Mutations in a nanobody against the toxin RelE

The target was the addiction module toxin RelE from Pseudomonadota.

Target sequence: MAFVIRYYSVDVQSGIASLPASLIARYIALTERMIDYGPNLGAPHTKALGDGLFELRLKSADGIARVFFALQAGQIIVMLHSLVKKNQKTPPRDLRLAVSRLQEIRRAPR

Starting nanobody, numbered sequentially along the chain: QVQLVETGGGLVQPGGSLRLSCTASGFRIKYYSMTWYRQAPGKQRELVAVINADGSSANYTDSVRGRFTISRDNTKNMVYLQMNSLKPEDTAVYYCNVLNETSWGQGTQVTVSS

Predicted complex (target, then binder):
Amino acid sequence: MAFVIRYYSVDVQSGIASLPASLIARYIALTERMIDYGPNLGAPHTKALGDGLFELRLKSADGIARVFFALQAGQIIVMLHSLVKKNQKTPPRDLRLAVSRLQEIRRAPR
Amino acid sequence: QVQLVETGGGLVQPGGSLRLSCTASGFRIKYYSMTWYRQAPGKQRELVAVINADGSSANYTDSVRGRFTISRDNTKNMVYLQMNSLKPEDTAVYYCNVLNETSWGQGTQVTVSS
């Protein structure tokens, strides 16, 4: 066991907790694998987006969601933002928010 | 120091009800989404319900929706699971936790048997 999960804020955690239950169950299953084996689960579960930003891809009978995350201190996974996908493409606003939060945690590491 | 203690389990007949309590100490739950899980013998631990930090949103796995209610009292630092219309397949050890935390308490046994 090498990794722990932290959240950028209470609001990020609450957003994930508000997903439909089948997507929450998927999130838990994949994040347990990340805790045990590391954050890179490979396609189709995770994708590197560049500059230290990653996305966790959730799919279930209730829909599709994305969780953006980054690594801190080599053993900490920080969840930065989540969204339910209503379109094929991630809205630029959601991506910009995740990038902004990544820059913030790099500037003031906890 | 940090602890979550589950209570309220027991033996009950099908169709019966139980209320589980989760008492937190060493931290304040008001900042966290809280979960109930269960683990039946020989099976993996599974999500039952989740409630967000202020209690405004709760979600349930399909097998319990309409029968179970998760709630919280942040001033008492407690989480609850009201379980109604219990079925034999609800037999399990029930655990509460903070979302994504990997440390587990002892849980509380629920047994539904005629």
């Amino acid at each position: 066991m090498a990794f722990v999960i932290r959240y950028y804020s209470v609001d990020v955690q609450s957003g994930i907790a508000s997903l439909p239950a089948s997507l929450i169950a998927r999130y838990i299953a994949l994040t347990e694998r990340m805790i045990d084996y590391g954050p890179n689960l490979g396609a189709p579960h995770t994708k590197a987006l560049g500059d230290g930003l990653f996305e966790l891809r959730l799919k279930s009978a209730d829909g599709i969601a994305r969780v953006f995350f980054a690594l801190q201190a080599g053993q900490i996974i920080v969840m930065l933002h989540s969204l339910v996908k209503k379109n094929q493409k991630t809205p630029p606003r959601d991506l910009r928010l995740a990038v902004s939060r990544l820059q913030e945690i790099r500037r003031a590491p906890r | 120091q940090v602890q979550l203690v589950e209570t309220g389990g027991g033996l009950v007949q099908p169709g019966g009800s139980l209320r589980l309590s989760c008492t937190a100490s060493g931290f304040r739950i008001k900042y966290y989404s809280m979960t109930w899980y269960r683990q039946a013998p020989g099976k993996q631990r599974e999500l039952v319900a989740v409630i967000n930090a202020d209690g405004s949103s709760a979600n349930y796995t399909d097998s319990v929706r309409g029968r179970f209610t998760i709630s919280r009292d942040n001033t008492k630092n407690m989480v609850y699971l009201q379980m109604n219309s219990l079925k034999p397949e609800d037999t399990a050890v029930y655990y509460c936790n903070v979302l994504n935390e990997t440390s587990w308490g002892q849980g509380t046994q629920v047994t539904v048997s005629s």

All structures and binding effects here are computational predictions, and none was measured experimentally.

1. Y31D+S33K+N59L was flagged for a large drop in predicted affinity relative to the starting design, the first running best. In CDR1, Y31 had rested on target V10, while S33 lay against target Q13 and shared a backbone hydrogen bond with it. In CDR2, N59 had hydrogen-bonded to the target backbone at A17 and L19. The variant could not be placed reliably on the target, and no single mutation could be blamed. All three were dropped.

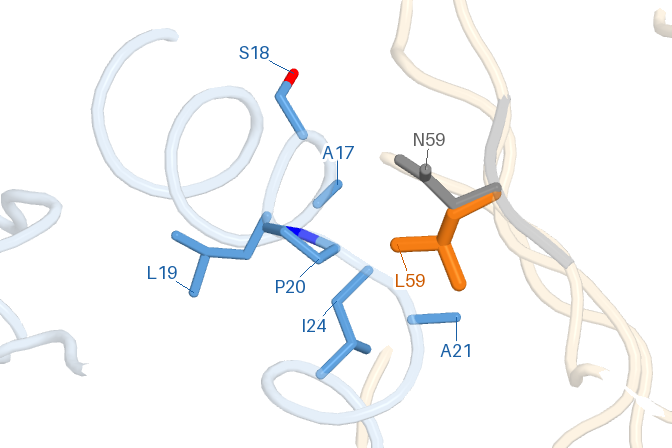
N59L near target A17, L19 and I24, with the variant laid onto the earlier pose (old side chain gray, new one orange, target residues blue). In every panel, a dashed line is a polar contact in that particular model; the description keeps to bonds found in a majority of the models.

2. Binding-wise, the R28T variant was predicted to be improved. This CDR1 position made no lasting contact with the target as either arginine or threonine, so the contacts did not explain the gain. Removing a positive charge or altering the loop's shape may have acted indirectly. R28T was carried forward in the new running best.

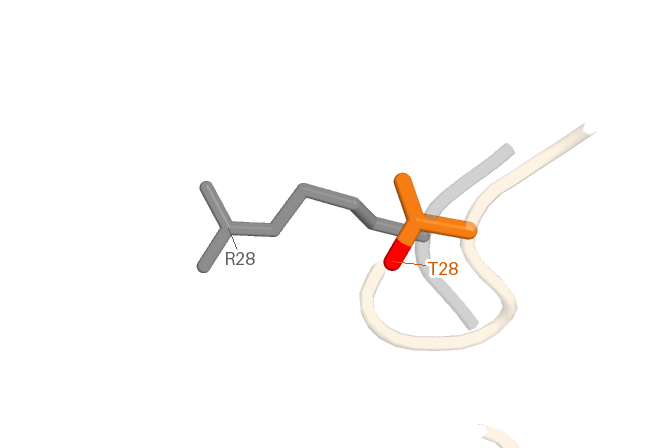
R28T, with no target residue close enough to be drawn.

3. Y32H+S33K+N59G seemed to hurt predicted binding badly. Binder Y32 had only grazed target Q13, but S33 and N59 had both made hydrogen bonds to the target. Lysine put a long, charged side chain where a small one had fitted, and glycine removed the amide at 59 altogether. Either could have mattered, but no dependable complex emerged to show how. The mutations were discarded.

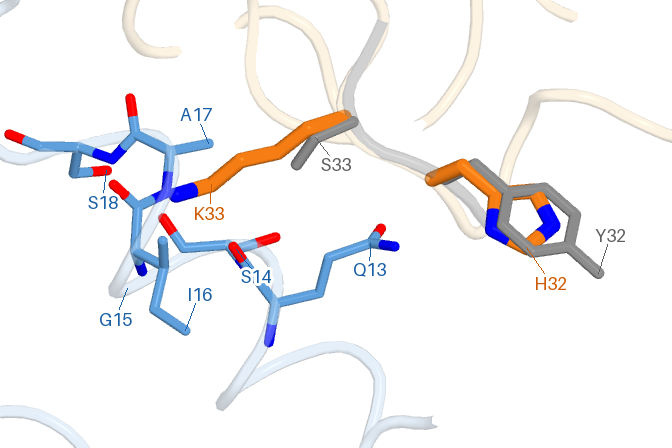
S33K and Y32H near target Q13, S14 and A17, with the variant laid onto the earlier pose.

4. With N59L alone in place, the target was predicted to be engaged far worse than by the running best, and the binder found no convincing position. Leucine is close to asparagine in size and might have kept the contact with target I24, but its side chain cannot hydrogen-bond to the backbone of target A17 and L19. That stretch of backbone probably needed a polar partner. This mutation was damaging enough that it could have accounted for variant 1 by itself. N59 stayed.

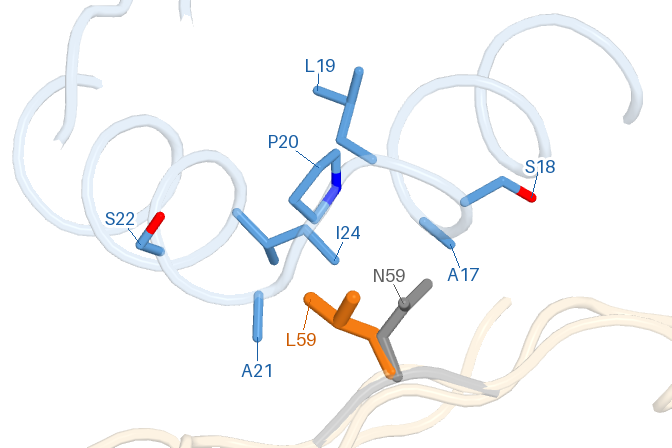
N59L beside target A17, L19 and I24, with the variant laid onto the earlier pose.

5. The predicted effect of Y31A+N52T+N100F on binding, judged against the running best, was a large reduction. Binder Y31 had covered target V10, and N52 in CDR2 had sat against target S14. N100 in CDR3 had lain against target I5 and Y27 and hydrogen-bonded to target Y7, Y27 and T31. A phenyl ring cannot supply those bonds, which made N100F a plausible culprit, but the placement was too uncertain to interpret and the mutations were not separated. None was kept.

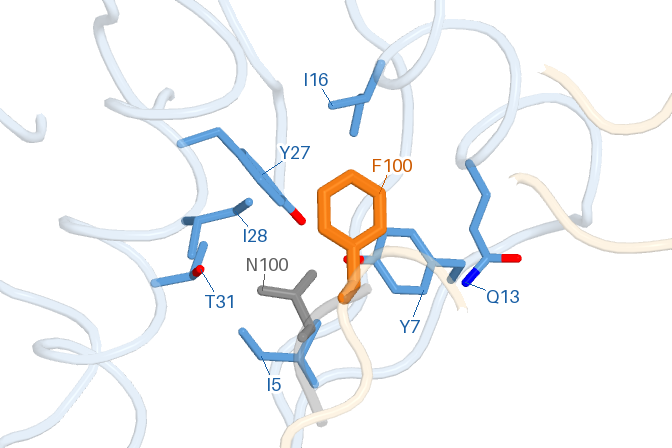
N100F among target I5, Y7, Y27 and T31.

6. Modeling suggested that, upon Y31G+N100D, the binder roughly retained its affinity for the target. G31 lost target V10 and only brushed S14 and A17, while D100 gave up the asparagine's hydrogen bonds and kept just a faint contact with target Y7. The binder shifted, however. Its S33 moved from target Q13 to A17 and I24, and framework Y37 traded contact with target I28 for a hydrogen bond to target E32. The new contacts apparently made up for the old. The running best was unchanged.

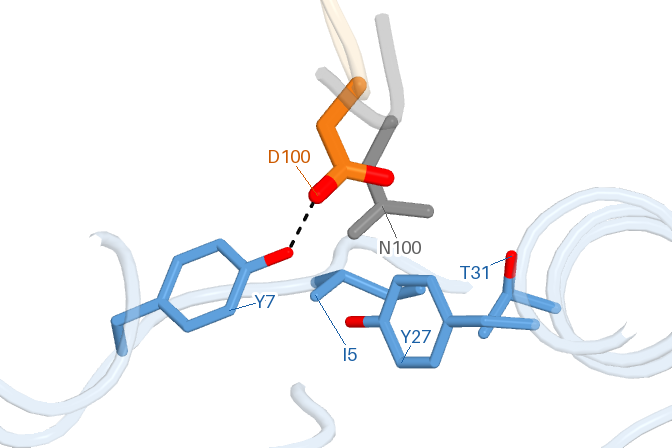
N100D with target I5, Y7, Y27 and T31.

7. For Y32E+S33G+N100Y, predicted affinity was sharply down, and no trustworthy arrangement of the two proteins was found. The CDR1 mutations added a charge and removed a side chain next to target Q13. At 100, a bulky ring again replaced the amide that had bonded to target Y7, Y27 and T31. Together with variant 5, this hinted that the site disfavored aromatics, although neither ring was tested alone. The variant was set aside.

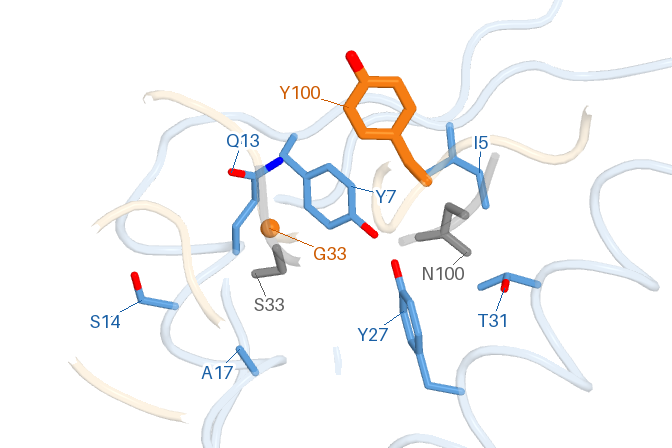
N100Y and S33G with target Y7, Q13, A17, Y27 and T31.

8. In predicted binding, the Y31F+S33R variant was severely impaired. Phenylalanine preserved the ring that had met target V10 and removed only a hydroxyl. Arginine was a much greater change from the serine tucked against target Q13. As with the lysine variants, no credible complex formed, so crowding at binder position 33 was a reasonable but unproven explanation. Neither mutation was kept.

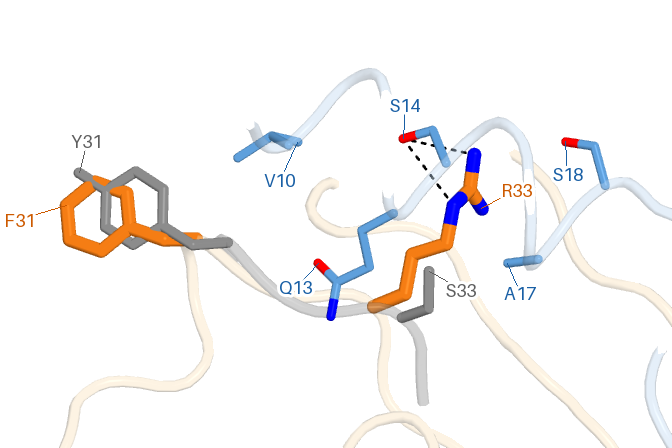
S33R and Y31F near target V10, Q13, S14 and A17.

9. N52E appeared to do great harm to predicted binding, leaving the binder without a well-defined position. N52 had sat against target S14, on the helix facing CDR2. Glutamate is longer, carries a negative charge and cannot donate a side-chain hydrogen bond, any of which could be costly so close to the target. N52 was retained.

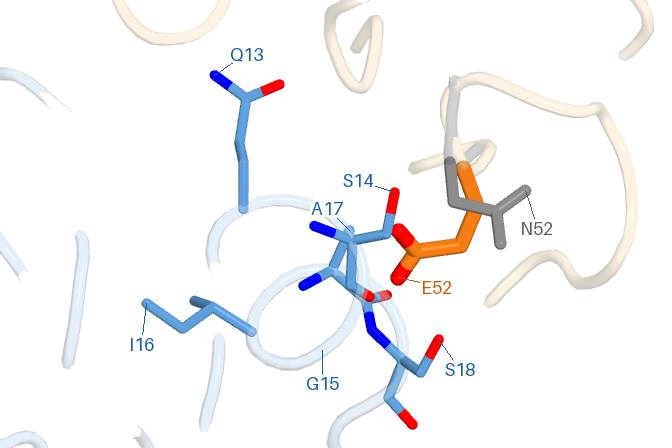
N52E near target S14, A17 and S18, with the variant laid onto the earlier pose.

10. Carrying Y32N+N100D, the binder was predicted to engage the target better than the running best did. N32 touched target Q13 and A17 only lightly. D100 lay against target I5 and Y7 and kept the hydrogen bond to Y7, but lost those to Y27 and T31. The binder moved much as in variant 6: Y31 left target V10, and S33 exchanged target Q13 for A17 and I24. Binder V50 also reached target A25. This variant could not show which mutation helped, and both entered the new running best.

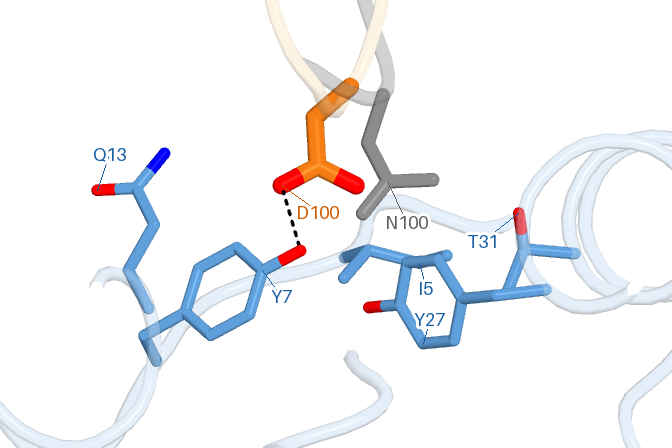
N100D with target I5, Y7, Q13, Y27 and T31.

11. Judged against the running best, the effect of Y31F+E101S was a reduction in predicted binding. Locally, both looked reasonable. F31 settled on target V10, where tyrosine had been only skimming S14 and A17, and S101 in CDR3 removed a negative charge close to target E32. But the binder slid back, with S33 returning to target Q13 from A17 and I24, and V50 losing target A25. Those losses may have outweighed the local gains. Both mutations were dropped.

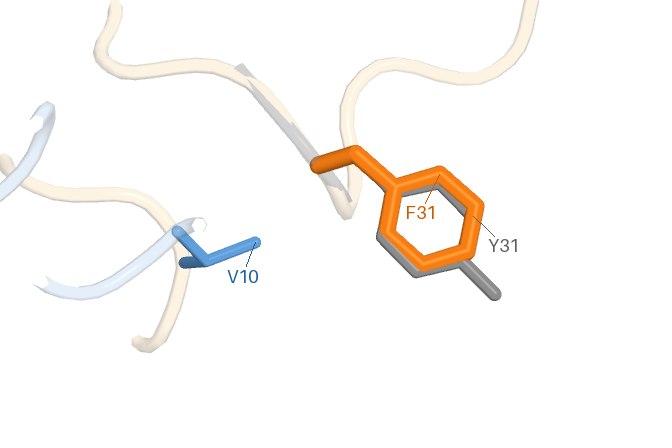
Y31F at target V10, with the old binder laid onto the new pose.

12. Modeling indicated that the binder lost affinity for the target upon S57Y. In CDR2, S57 had fitted against target P20 and A21 and hydrogen-bonded to the A21 backbone. Tyrosine instead lay on target A17 and S18 and bonded to the backbone of S18 and L19. The binder again slid back, regaining target V10 and Q13 while S33 and V50 lost their hold on target A17, I24 and A25. The ring was probably too large for the serine's niche. S57 stayed.

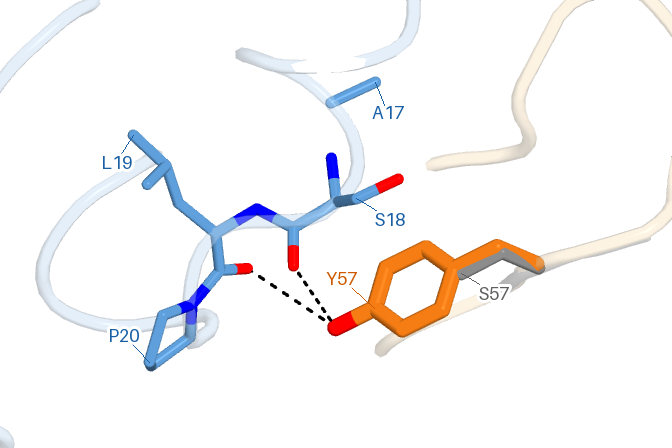
S57Y with target A17, S18, L19 and P20, with the old binder laid onto the new pose.

13. N52D+A58M registered a steep fall in predicted affinity, with no reliable docked arrangement. In the running best, binder N52 hydrogen-bonded to the backbone of target L19, and A58 made only glancing contact with target A21. Aspartate has the shape of asparagine but lacks its donor group, so it may have been unable to make that bond. The larger methionine could also have interfered. Neither was kept.

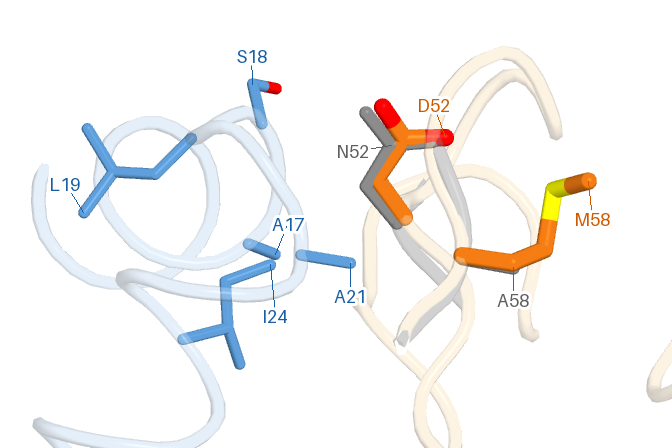
N52D and A58M near target A17, L19, A21 and I24, with the variant laid onto the earlier pose.

14. As for binding, the D100N variant was predicted to be improved. The restored asparagine hydrogen-bonded to target Y7, Y27 and T31, where aspartate had bonded only to Y7. An amide can both donate and accept, which probably suited this cluster of hydroxyls. The binder returned to target V10 and Q13, so that shift was not harmful in itself. This became the running best. It differed from variant 2 only by Y32N, which could now be credited with the gain over that design.

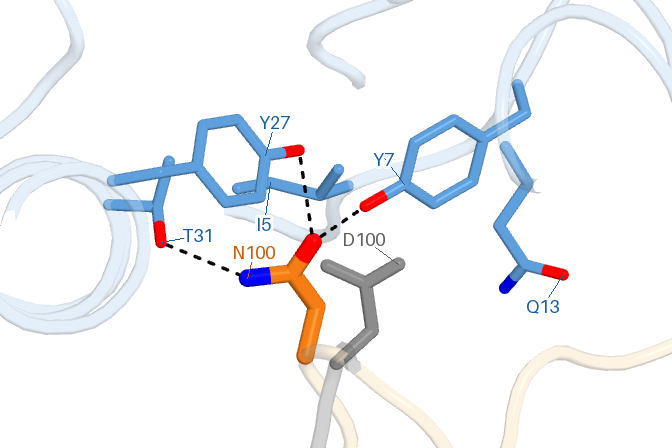
D100N with target I5, Y7, Q13, Y27 and T31.

15. S57R seemed to weaken predicted binding. In the current pose, binder S57 hydrogen-bonded to target S18, whereas arginine made only marginal contact with it. Binder N59 picked up a bond to the backbone of target L19, evidently without compensating. As with tyrosine, a large side chain seemed to serve less well here than a short hydroxyl. The mutation was dropped.

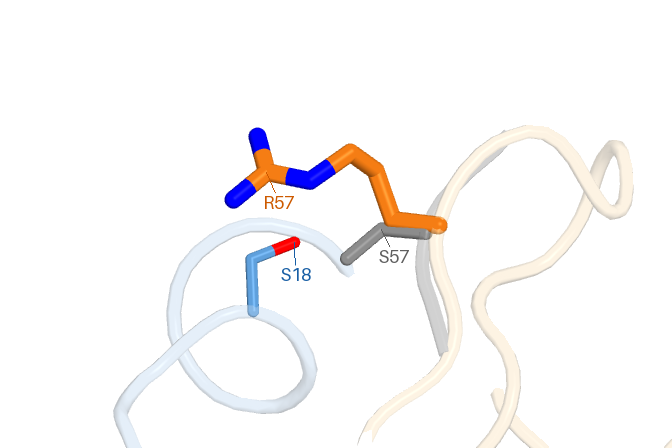
S57R beside target S18.

16. With V98N in place, the modeled binder engaged the target far worse than the running best did. V98 in CDR3 had only grazed target Q13, and asparagine made no persistent contact. The larger changes lay elsewhere: binder L47 lost target I28, S57 lost its bond to target S18, and N59 left target I24, though it gained a bond to the L19 backbone. The valine may have supported the binder's own structure in a way a polar residue could not. V98 stayed.

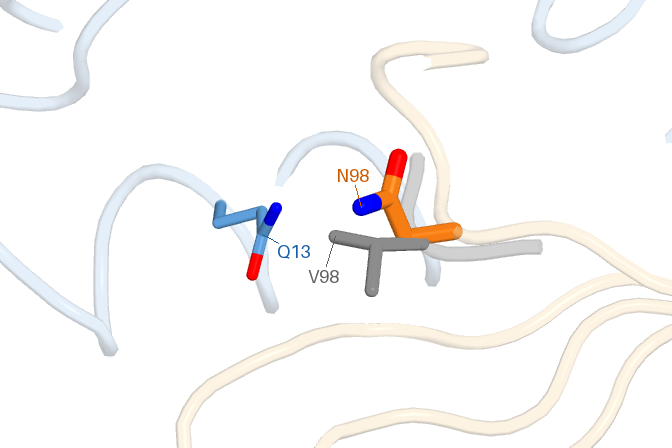
V98N near target Q13.

17. The computed effect of A53S on binding was about neutral. In CDR2, A53 had lightly touched target V10 and S14, and the added hydroxyl hydrogen-bonded to S14. Binder N59 also gained contact with target A21 and a bond to the L19 backbone. These additions brought no clear benefit, perhaps because such polar groups were already well satisfied by water. A53S was not carried forward.

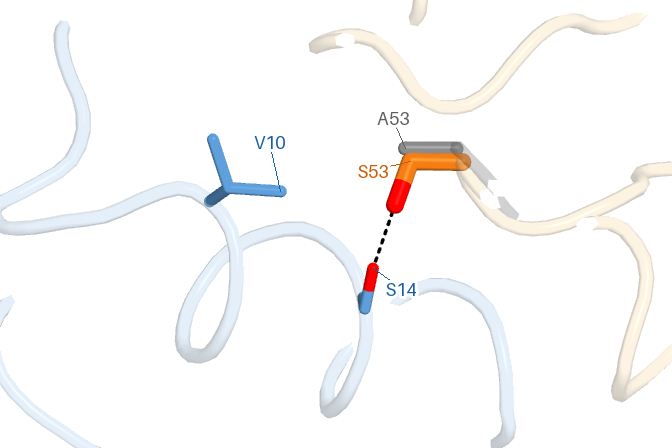
A53S with target V10 and S14.

18. Modeling suggested that, upon N52Y, the binder lost much of its affinity for the target. N52 had been lying against target S14, and with tyrosine there the complex could not be modeled with any assurance. Glutamate and tyrosine differ greatly in chemistry but are both larger than asparagine, so limited room was a likely reason that each fared poorly alone. N52 was retained.

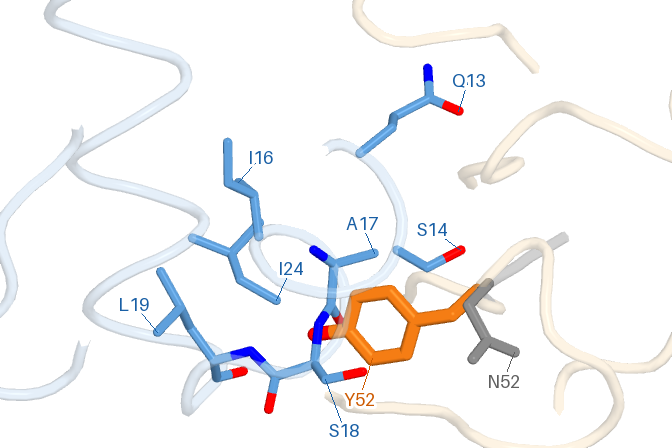
N52Y near target S14, A17, L19 and I24, with the variant laid onto the earlier pose.

19. For Y31L+S33A+L99P, predicted affinity was up. L31 kept the contact with target V10, while A33 gave up serine's contacts with target Q13 and sat on I24. P99 in CDR3 kept leucine's contact with target I28 but lost Y27. As the binder shifted, N32 hydrogen-bonded to target Q13, Y37 traded target I28 for a bond to E32, V50 reached target A25, and L47 left target I24 and I28. Alanine plausibly suited the hydrophobic I24, and proline may have stiffened the loop, but no mutation was isolated. All three were kept.

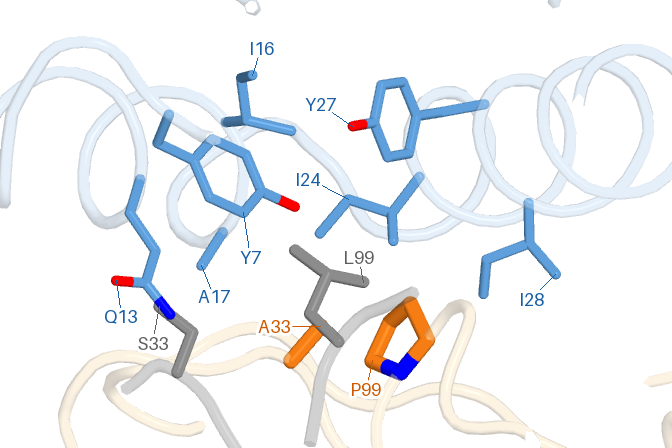
L99P and S33A with target Q13, A17, I24, Y27 and I28.

Variant 19 was the best design overall. It carried R28T+Y31L+Y32N+S33A+L99P, had a confidently modeled interface, and was predicted to bind far better than the starting nanobody.

Final sequence: QVQLVETGGGLVQPGGSLRLSCTASGFTIKLNAMTWYRQAPGKQRELVAVINADGSSANYTDSVRGRFTISRDNTKNMVYLQMNSLKPEDTAVYYCNVPNETSWGQGTQVTVSS

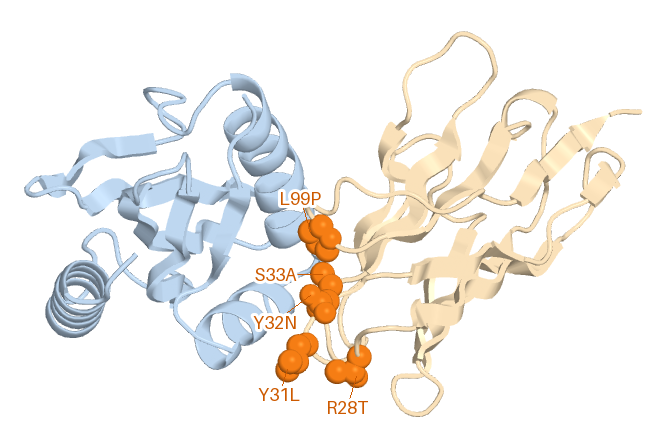
The whole final complex, with the target pale blue, the binder pale orange and the side chains that differ from the start shown as orange spheres.

Against this target, the predictions favored compact nonpolar side chains over the helical face formed by target I24, A25 and I28, supplied by binder A33, V50 and P99, with L31 covering target V10. Around that patch they favored neutral polar groups. Binder N32 bonded to target Q13, and Y37 to target E32. Asparagine was preferred to aspartate at binder position 100, where it finally bonded to target T31 and lay against I35.

Along target A17 to S22, the predictions favored small residues in CDR2 that could meet exposed backbone. Binder N52 bonded to the backbone of target L19 and S57 to that of A21, while A53 paired backbone to backbone with target A17. N59 finished against target A21 and S22, and was better left as asparagine than changed to leucine. Away from direct contact, threonine was preferred to arginine at binder position 28, and valine to asparagine at 98.

The clearest things to avoid were larger side chains at binder positions 52 and 57. Long basic residues at 33 and aromatics at 100 also looked unfavorable, though they were seen only in combinations. Because the binder shifted readily, an added hydrogen bond or a relieved charge clash did not ensure better predicted binding, and each mutation had to be judged across the whole interface.